# An antibody Fv against TtuA

The target is the HTH-type transcriptional regulator TtuA from the Agrobacterium tumefaciens complex.

Target sequence: MEMDAFTLDQFRIFIAVVEAGSFSAAARRLNRAKSAVTYAVQKLEDQVGTNLFDRSAYRPTLSEAGHILLPKAQRVLDDVARSAKLLGIEPGSFAILRPLDGHAP

Starting Fv, with heavy (HC) and light (LC) chains each numbered sequentially: VH: EVQLVQSGAEVKKPGESLRISCKGSGYTFTSYEIEWVRQMPGKGLEWMGDIDPGDSFTTYSPSFQGHVTISADKSISTAYLQWSSLKASDTAMYYCARGGNMTITGFEYWGQGTLVTVSS VL: DIVMTQTPLSLPVTPGEPASISCKSSQSLQEDDDNPGDLTWYLQKPGQSPQLLIYWASKRASGVPDRFSGSGSGTDFTLKISRVEAEDVGVYYCQNLFDPPYTFGQGTKLEIK

Computed backbone of the complex, before any changes:
């Protein structure tokens, strides 16, 4: 696993899937192609070396690794937003930091 | 084993209503979209639209928007394709297919097809 | 709408010879150069439902013989059959799975000459 292969976009997408409860719903909230959402999660799982979702159930649920990553991914995105604010940059000017419900300012 | 079983062939007259069904089994129905594909006689495949059975969100091809209704009843793992008023040009084979997932994006599983014939 | 254009539309082939089918999209099927194109290939044998051959432009579906291969990115994609067999007869379709509507190409009818 190579830590510099992770992207903020992958973390945002991962969190969106958790919050939306499906890949299709996440894609709609992000205004992204469903395939882009699916691919980003697959890339993230490949880089972690394990599945982040357990897909055997009624709907995807977090695996053990997913439960570990979720709060850390959120913290990374929060730290980016805090850094942008300290620099006088509106976090919403970065697509990765926009609210998940798709509302643009 | 994953299966999509469609309702039987239909012979109808123009102006009649019709609902055809696609029942999924062998997998978690609400974890995958159901896709509908039309094939007119001697012609290619046309994507009509899909439904996410988990929240009933539907997407239609512009060519079919307003002409058909896609729905699902997740309690019986069944998706539907429905016309309120059939036209002769609706004569075609209609397939349902299971949409892709994180691992395989293509439509890996297809129903056997439902032949709809609309003639006066 | 993303338009998918297949060439050729008819492909007569001698058994044992290679075959190649082109599929071009009117728009890119990927967000950036690091993503594979979300281009899918199907075979519809006579009288049957379509069957998945290739997804993500180059990944073979389960049970698909390794004589089938897919390649390409962006807007240009190719399906190759290294040695055509009699059981390969049917109509081949490419499909955009990147952005709805999930349009198909017109189909390429492969037949033994």
């Amino acid at each position: 696993m190579e830590m510099d292969a992770f992207t903020l976009d992958q973390f945002r997408i991962f969190i969106a899937v958790v919050e939306a409860g499906s890949f299709s719903a996440a894609a709609r909230r992000l205004n992204r192609a469903k395939s882009a959402v699916t691919y980003a999660v697959q890339k993230l799982e490949d880089q972690v070396g394990t599945n982040l979702f357990d897909r055997s159930a009624y709907r995807p649920t977090l695996s053990e690794a997913g439960h570990i990553l979720l709060p850390k991914a959120q913290r990374v995105l929060d730290d980016v937003a805090r850094s942008a604010k300290l620099l006088g940059i509106e976090p919403g000017s970065f697509a990765i930091l926009r609210p998940l419900d798709g509302h643009a300012p | 084993e994953v299966q999509l079983v469609q309702s039987g062939a239909e012979v109808k007259k123009p102006g009649e209503s019709l609902r055809i069904s696609c029942k999924g089994s062998g997998y978690t129905f609400t974890s995958y979209e159901i896709e509908w594909v039309r094939q007119m006689p001697g012609k290619g495949l046309e994507w009509m639209g899909d439904i996410d059975p988990g929240d009933s969100f539907t997407t239609y091809s512009p060519s079919f928007q307003g002409h058909v209704t896609i729905s699902a009843d997740k309690s019986i793992s069944t998706a539907y394709l429905q016309w309120s008023s059939l036209k002769a040009s609706d004569t075609a084979m209609y397939y349902c297919a299971r949409g892709g997932n994180m691992t395989i994006t293509g439509f890996e599983y297809w129903g056997q097809g439902t032949l709809v014939t609309v003639s006066s | 709408d993303i338009v998918m254009t297949q060439t050729p539309l008819s492909l007569p082939v001698t058994p044992g010879e290679p075959a190649s089918i082109s599929c071009k999209s009117s728009q890119s099927l990927q967000e950036d150069d690091d993503n594979p194109g979300d281009l899918t290939w199907y075979l519809q044998k006579p009288g049957q439902s379509p069957q998945l051959l290739i997804y993500w432009a180059s990944k073979r579906a389960s049970g698909v013989p390794d004589r089938f291969s897919g390649s390409g990115s962006g807007t240009d994609f190719t399906l190759k059959i290294s040695r055509v067999e009699a059981e390969d007869v049917g109509v081949y379709y490419c499909q955009n799975l990147f952005d709805p509507p999930y349009t198909f190409g017109q189909g390429t009818k492969l037949e033994i000459k």

Nothing here was measured: all structures and effects on binding are model predictions.

## The heavy-chain loops and target K34, R55 and F23

The predicted interaction between the target and the HC E33Y mutant suffers. In the starting design, HC E33 in CDR-H1 hydrogen-bonds to target S24 and forms a salt bridge with target K34. The mutant has no reliable pose, but tyrosine removes the charge and adds bulk, and either could be the problem. The starting design remains the incumbent.

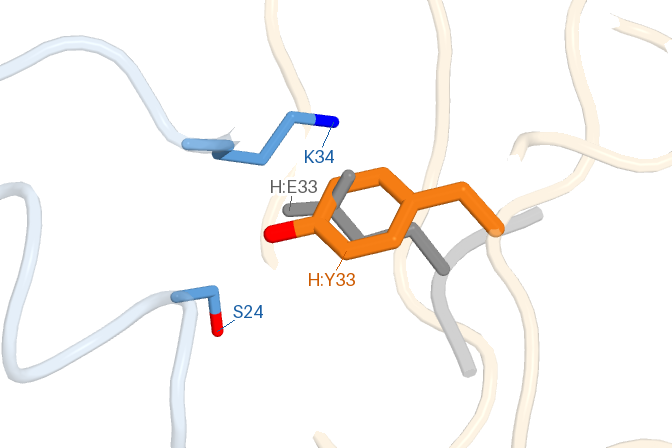
HC E33Y beside target S24 and K34, with the old side chain gray, the new one orange and target residues blue. Dashes in these pictures mark polar contacts in a single prediction; some don't hold up in repeat predictions, and the text doesn't count them.

The calculations indicate that HC T103D favors complex formation. The threonine, in CDR-H3, makes no consistent contact, whereas aspartate lies against target R55 and forms a salt bridge with it. The gain probably comes from giving that arginine a counter-charge. This mutant becomes the incumbent.

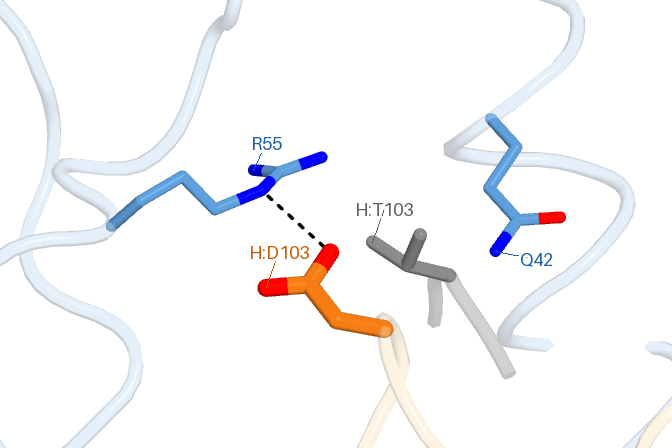
HC T103D with target Q42 and R55.

The thing to know about HC M102W is that it leaves the predicted interaction about where it was. The methionine touches target F23, T38, V41, Q42 and R55, with a backbone hydrogen bond to Q42. Tryptophan keeps F23 and exchanges the rest for F53 and P60, while LC W56 picks up target T38. It looks like an even trade of packing surfaces, and methionine stays.

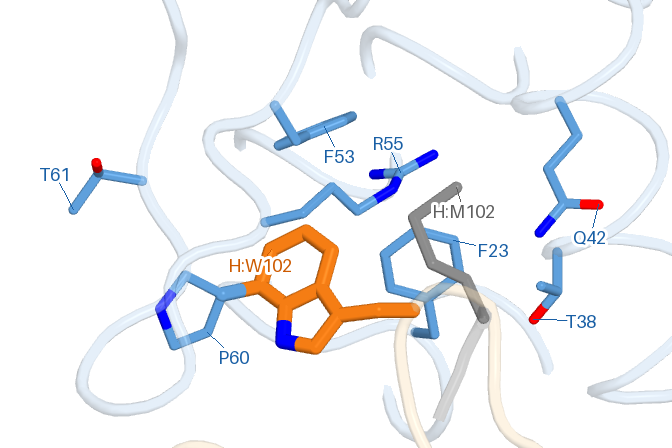
HC M102W among target F23, T38, Q42, F53, R55 and P60.

Under HC Y27F+D52W+D103H + LC N35Y, predicted binding is far worse. In the incumbent, HC Y27 grazes target Y58, LC N35 rests on target Y39, and HC D52 and D103 pair with target R28 and R55, respectively. The mutant cannot be placed with confidence. Replacing those acids with rings is the likely cost, though no single substitution can be blamed.

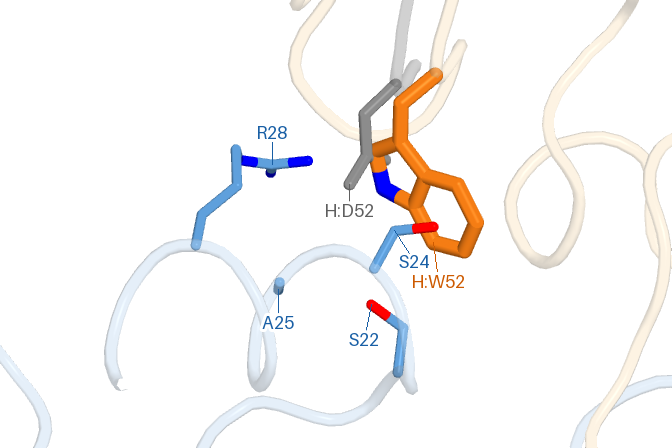
HC D52W near target S22, S24, A25 and R28.

The HC D103M mutant, built from the incumbent, is predicted to be the weaker binder, and it has no dependable pose. Methionine could lie along the aliphatic stem of target R55 but cannot replace the salt bridge. Together with the threonine result, this suggests that the charge is what matters, so aspartate stays.

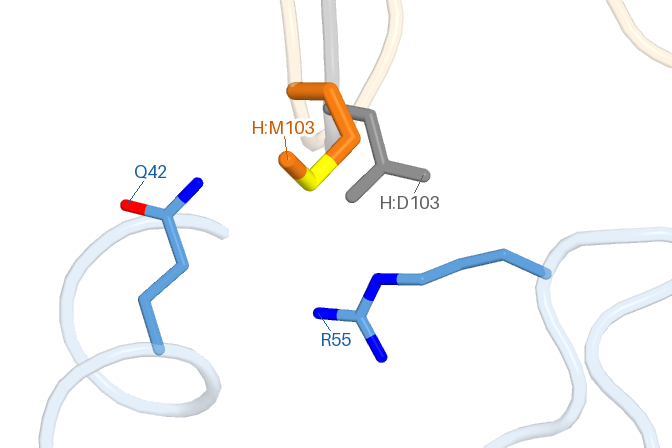
HC D103M with target Q42 and R55.

## CDR-H1 and CDR-H2 at target Y58 and R28

The modelled interaction between the target and the HC T28N mutant is essentially unaffected. Threonine sits against target Y58, while asparagine only brushes A57, Y58 and P60; LC W56 also gains target T38. Snug packing at HC 28 seems to add little, and the incumbent stands.

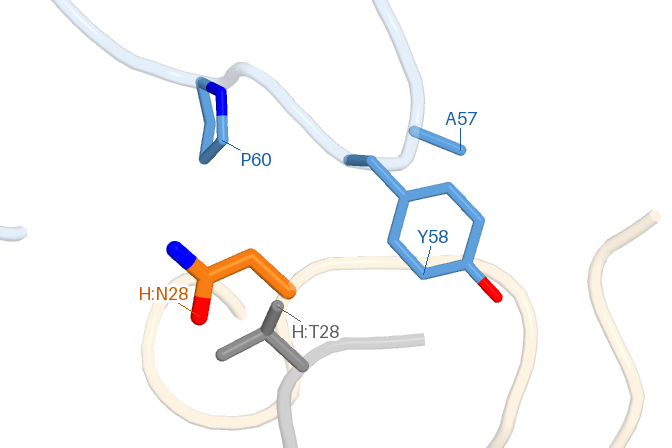
HC T28N beside target A57, Y58 and P60.

The calculations indicate that HC D52L+F57W+D103G + LC P36G disfavors complex formation. HC L52 and G103 make only glancing contacts where the aspartates paired with target R28 and R55. HC W57 still lies on R28, but LC G36 loses the proline's contact with target Y39. The pose moves, gaining contacts with target F23, A57 and P60 while HC T28 and S31 let go of Y58. The lost salt bridges are a plausible cause, but the effects cannot be separated, and none of these substitutions is kept.

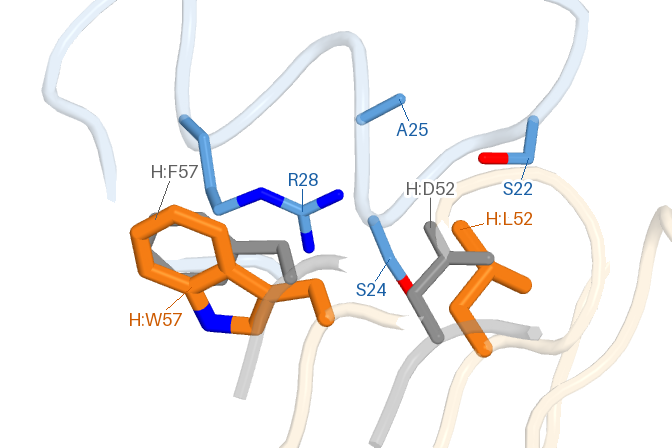
HC D52L and F57W around target S22, S24, A25 and R28.

HC D55E leaves the predicted interaction much as it was. Either acid at this CDR-H2 position forms a salt bridge with target R28, whose flexible side chain can presumably accommodate the extra methylene. HC M102 loses target V41 at no evident cost. The incumbent keeps aspartate.

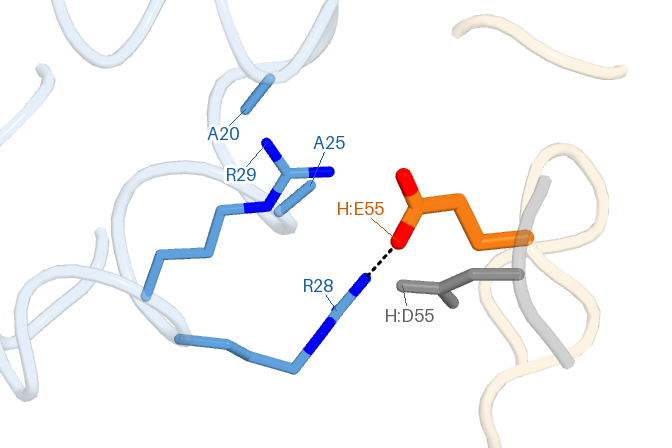
HC D55E near target A25, R28 and R29.

## The light-chain loops and target S35 to K43

Under LC D38H, predicted binding is worse. The aspartate, in CDR-L1, sits against target S35 and hydrogen-bonds to it in the starting design. With histidine the pose becomes uncertain, perhaps because a ring fits poorly this close to the target helix. The substitution is dropped.

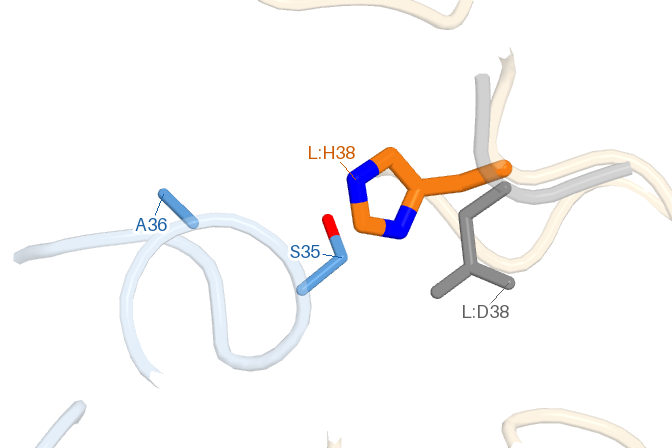
LC D38H laid onto the incumbent's pose, beside target S35 and A36.

Against the incumbent, the HC F57E+D103E + LC D38L+W56H mutant is predicted to be much the weaker binder. It removes the HC F57 ring from target R28, lengthens the acid facing target R55, puts a hydrophobic group by target S35 and shrinks the LC W56 ring on target Y39. No trustworthy pose emerges, so the damage cannot be apportioned, and we cannot say whether glutamate alone would serve at HC 103.

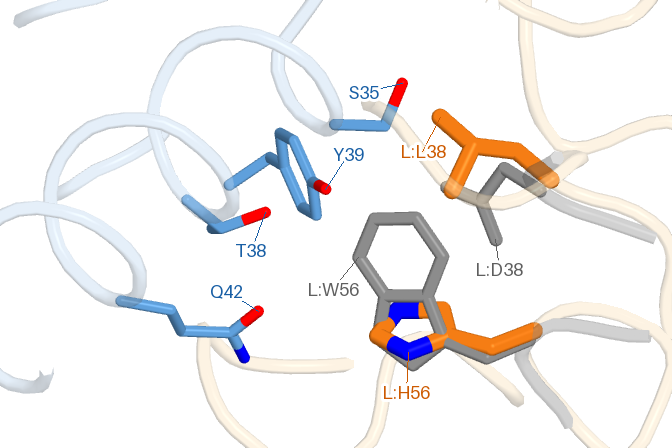
LC W56H and D38L laid onto the incumbent's pose, with target S35, T38, Y39 and Q42.

The predicted interaction between the target and the HC Y27E+F57Y+M102W + LC N35D mutant benefits. LC D35 keeps the contact with target Y39 and adds a salt bridge to K43. HC W102 leaves the helix around target T38 to spread over F23, F53, D54, R55, R59 and P60. HC Y57 lies on target R28 as phenylalanine did, and HC E27 gives up a faint contact with target Y58. Elsewhere, HC E33 gains a salt bridge to R28 and LC W56 reaches T38, while HC G100 loses a backbone hydrogen bond to target K34.

The new charge pairs and broad tryptophan contact could each help, but HC M102W was neutral alone and no substitution can claim the gain. The whole set passes into the new incumbent.

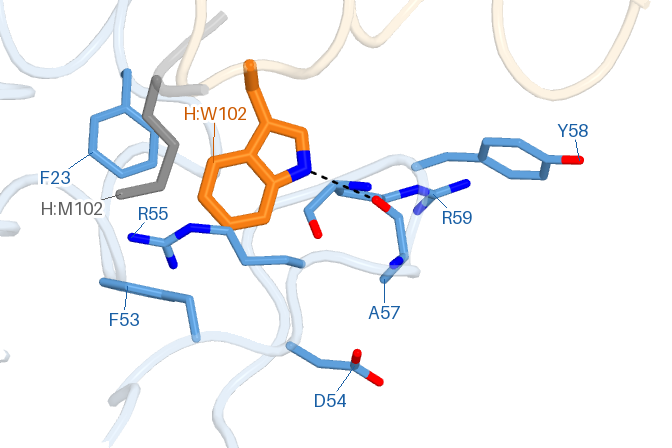
HC M102W, with the old binder laid onto the new pose, among target F23, F53, D54, R55 and R59.

## The heavy chain around target K34 and R28

The calculations indicate that HC E33T strongly disfavors complex formation. The glutamate now rests on target S24 and pairs with both R28 and K34; threonine scarcely reaches S24 or K34. New contacts from HC G100 to K34 and from LC W56 to target S35 do not compensate. With both a larger and a smaller neutral residue faring worse, the charge is the likeliest requirement, and glutamate stays.

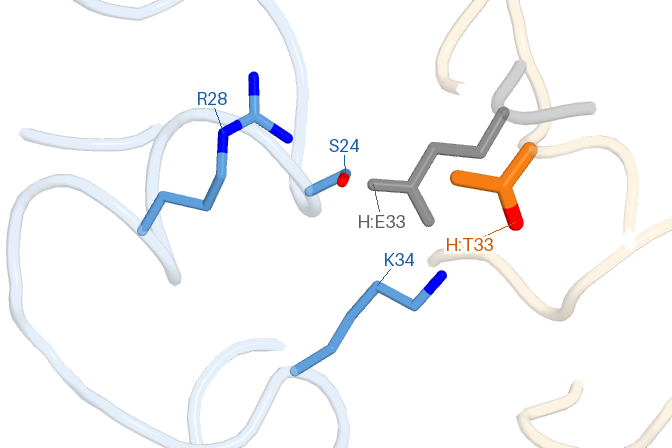
HC E33T with target S24, R28 and K34.

The thing to know about HC G99D is that it greatly strengthens the predicted interaction. Glycine makes no stable contact, whereas aspartate, at the base of CDR-H3, takes over the salt bridge to target K34 from HC E33, which keeps R28. HC W102 gains a backbone hydrogen bond to K34, and HC D103 gains one to target T38 along with packing on F23, although LC W56 loses target Q42. Giving the lysine its own acid appears to seat the whole loop better. This is the new incumbent.

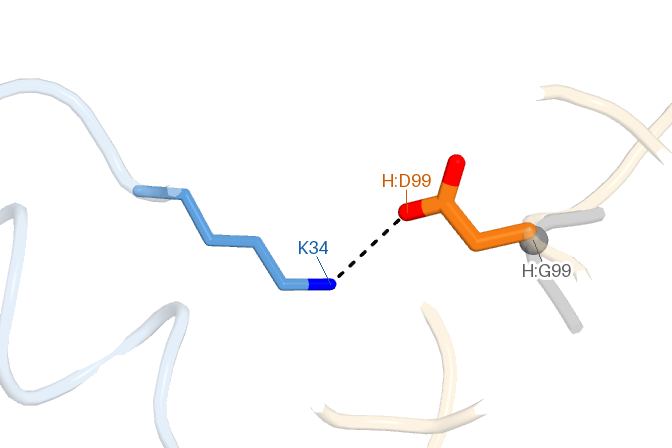
HC G99D beside target K34.

## The rim at target Y58, R28 and S35

Under HC T28S, predicted binding is about the same. Serine lies against target Y58 just as threonine does, so the methyl group seems dispensable, in keeping with the tolerance for asparagine. Threonine is retained.

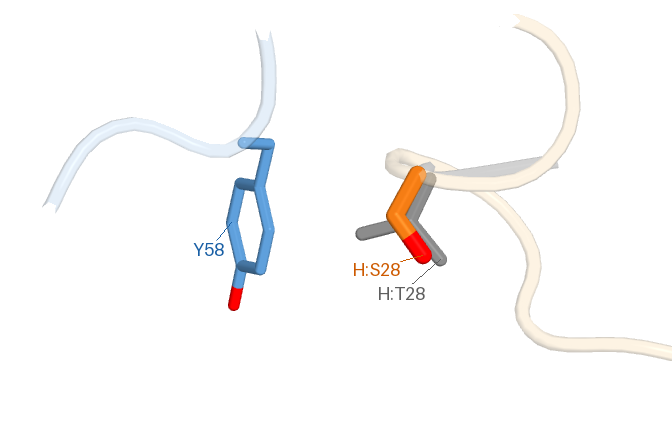
HC T28S against target Y58.

Built from the incumbent, the HC Y57Q mutant is predicted to be neither clearly stronger nor weaker. Glutamine packs along target R28 as tyrosine does. An aromatic ring is apparently optional here, perhaps because nearby acids already hold the arginine. Tyrosine stays.

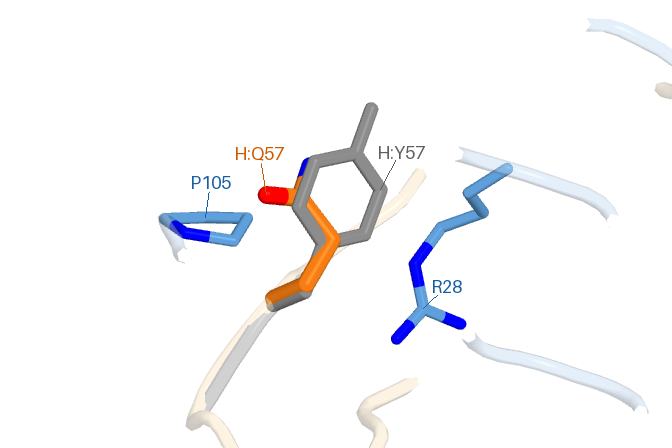
HC Y57Q with target R28 and P105.

The predicted interaction between the target and the HC E33Q + LC D34Y+D38Y+F98Y mutant suffers badly. HC Q33 keeps target S24 but trades the R28 salt bridge for a hydrogen bond to K34. LC Y34 loses the salt bridge to target K43 and only skims Y39. LC Y38 covers target S35, A36 and Y39 but loses the aspartate's hydrogen bond to S35, while LC Y98 stays on target A33.

The pose shifts, and despite some new contacts elsewhere, HC W102 loses its hold on target K34, D54 and A57. Stripping out acids probably outweighs the added packing, though individual shares are unknown. The incumbent stands.

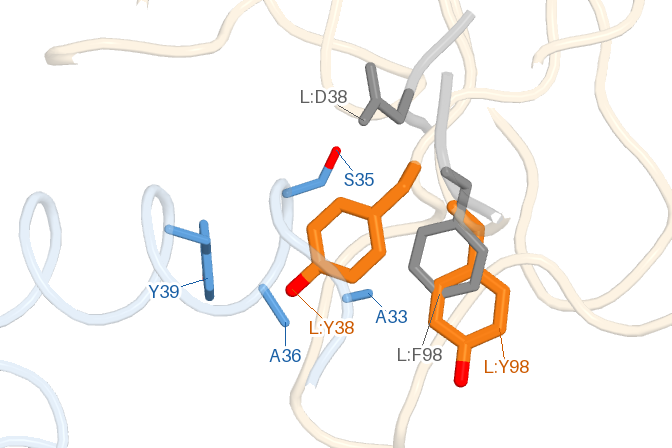
LC D38Y and F98Y with target A33, S35, A36 and Y39.

## What TtuA wants from a binder

The best design carries HC Y27E+F57Y+G99D+M102W+T103D + LC N35D. It is predicted to bind far better than the starting Fv, with a confidently modelled interface.

Final sequence: VH: EVQLVQSGAEVKKPGESLRISCKGSGETFTSYEIEWVRQMPGKGLEWMGDIDPGDSYTTYSPSFQGHVTISADKSISTAYLQWSSLKASDTAMYYCARDGNWDITGFEYWGQGTLVTVSS VL: DIVMTQTPLSLPVTPGEPASISCKSSQSLQEDDDDPGDLTWYLQKPGQSPQLLIYWASKRASGVPDRFSGSGSGTDFTLKISRVEAEDVGVYYCQNLFDPPYTFGQGTKLEIK

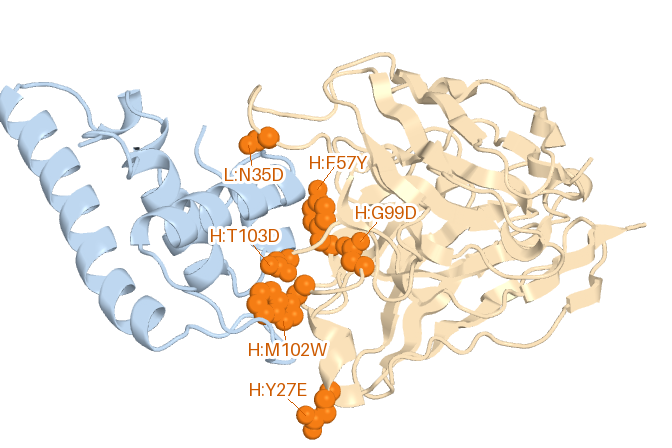
The final complex, with the target pale blue, the binder pale orange and side chains that differ from the start as orange spheres.

Above all, the predictions favor acids facing this basic surface. The clearest cases are HC D99 for target K34, HC D103 for target R55 and HC E33 for target R28. HC D52 and either acid at HC 55 also meet R28, and LC D38 suits target S35. LC D32, D34 and D35 pair with target K43, and LC E31 with target R32, though none of these light-chain salt bridges was tested alone.

The modelled packing comes from a large hydrophobic residue at HC 102 on target F23 and its surroundings, LC P36 and W56 on target Y39, and LC F98 on target A33. HC 28 tolerates small polar residues, and HC 57 accepts glutamine as readily as tyrosine.

The predictions argue against neutral replacements at HC 33 and 103, against rings at LC 38, and against trading several interface acids for bulkier, uncharged side chains.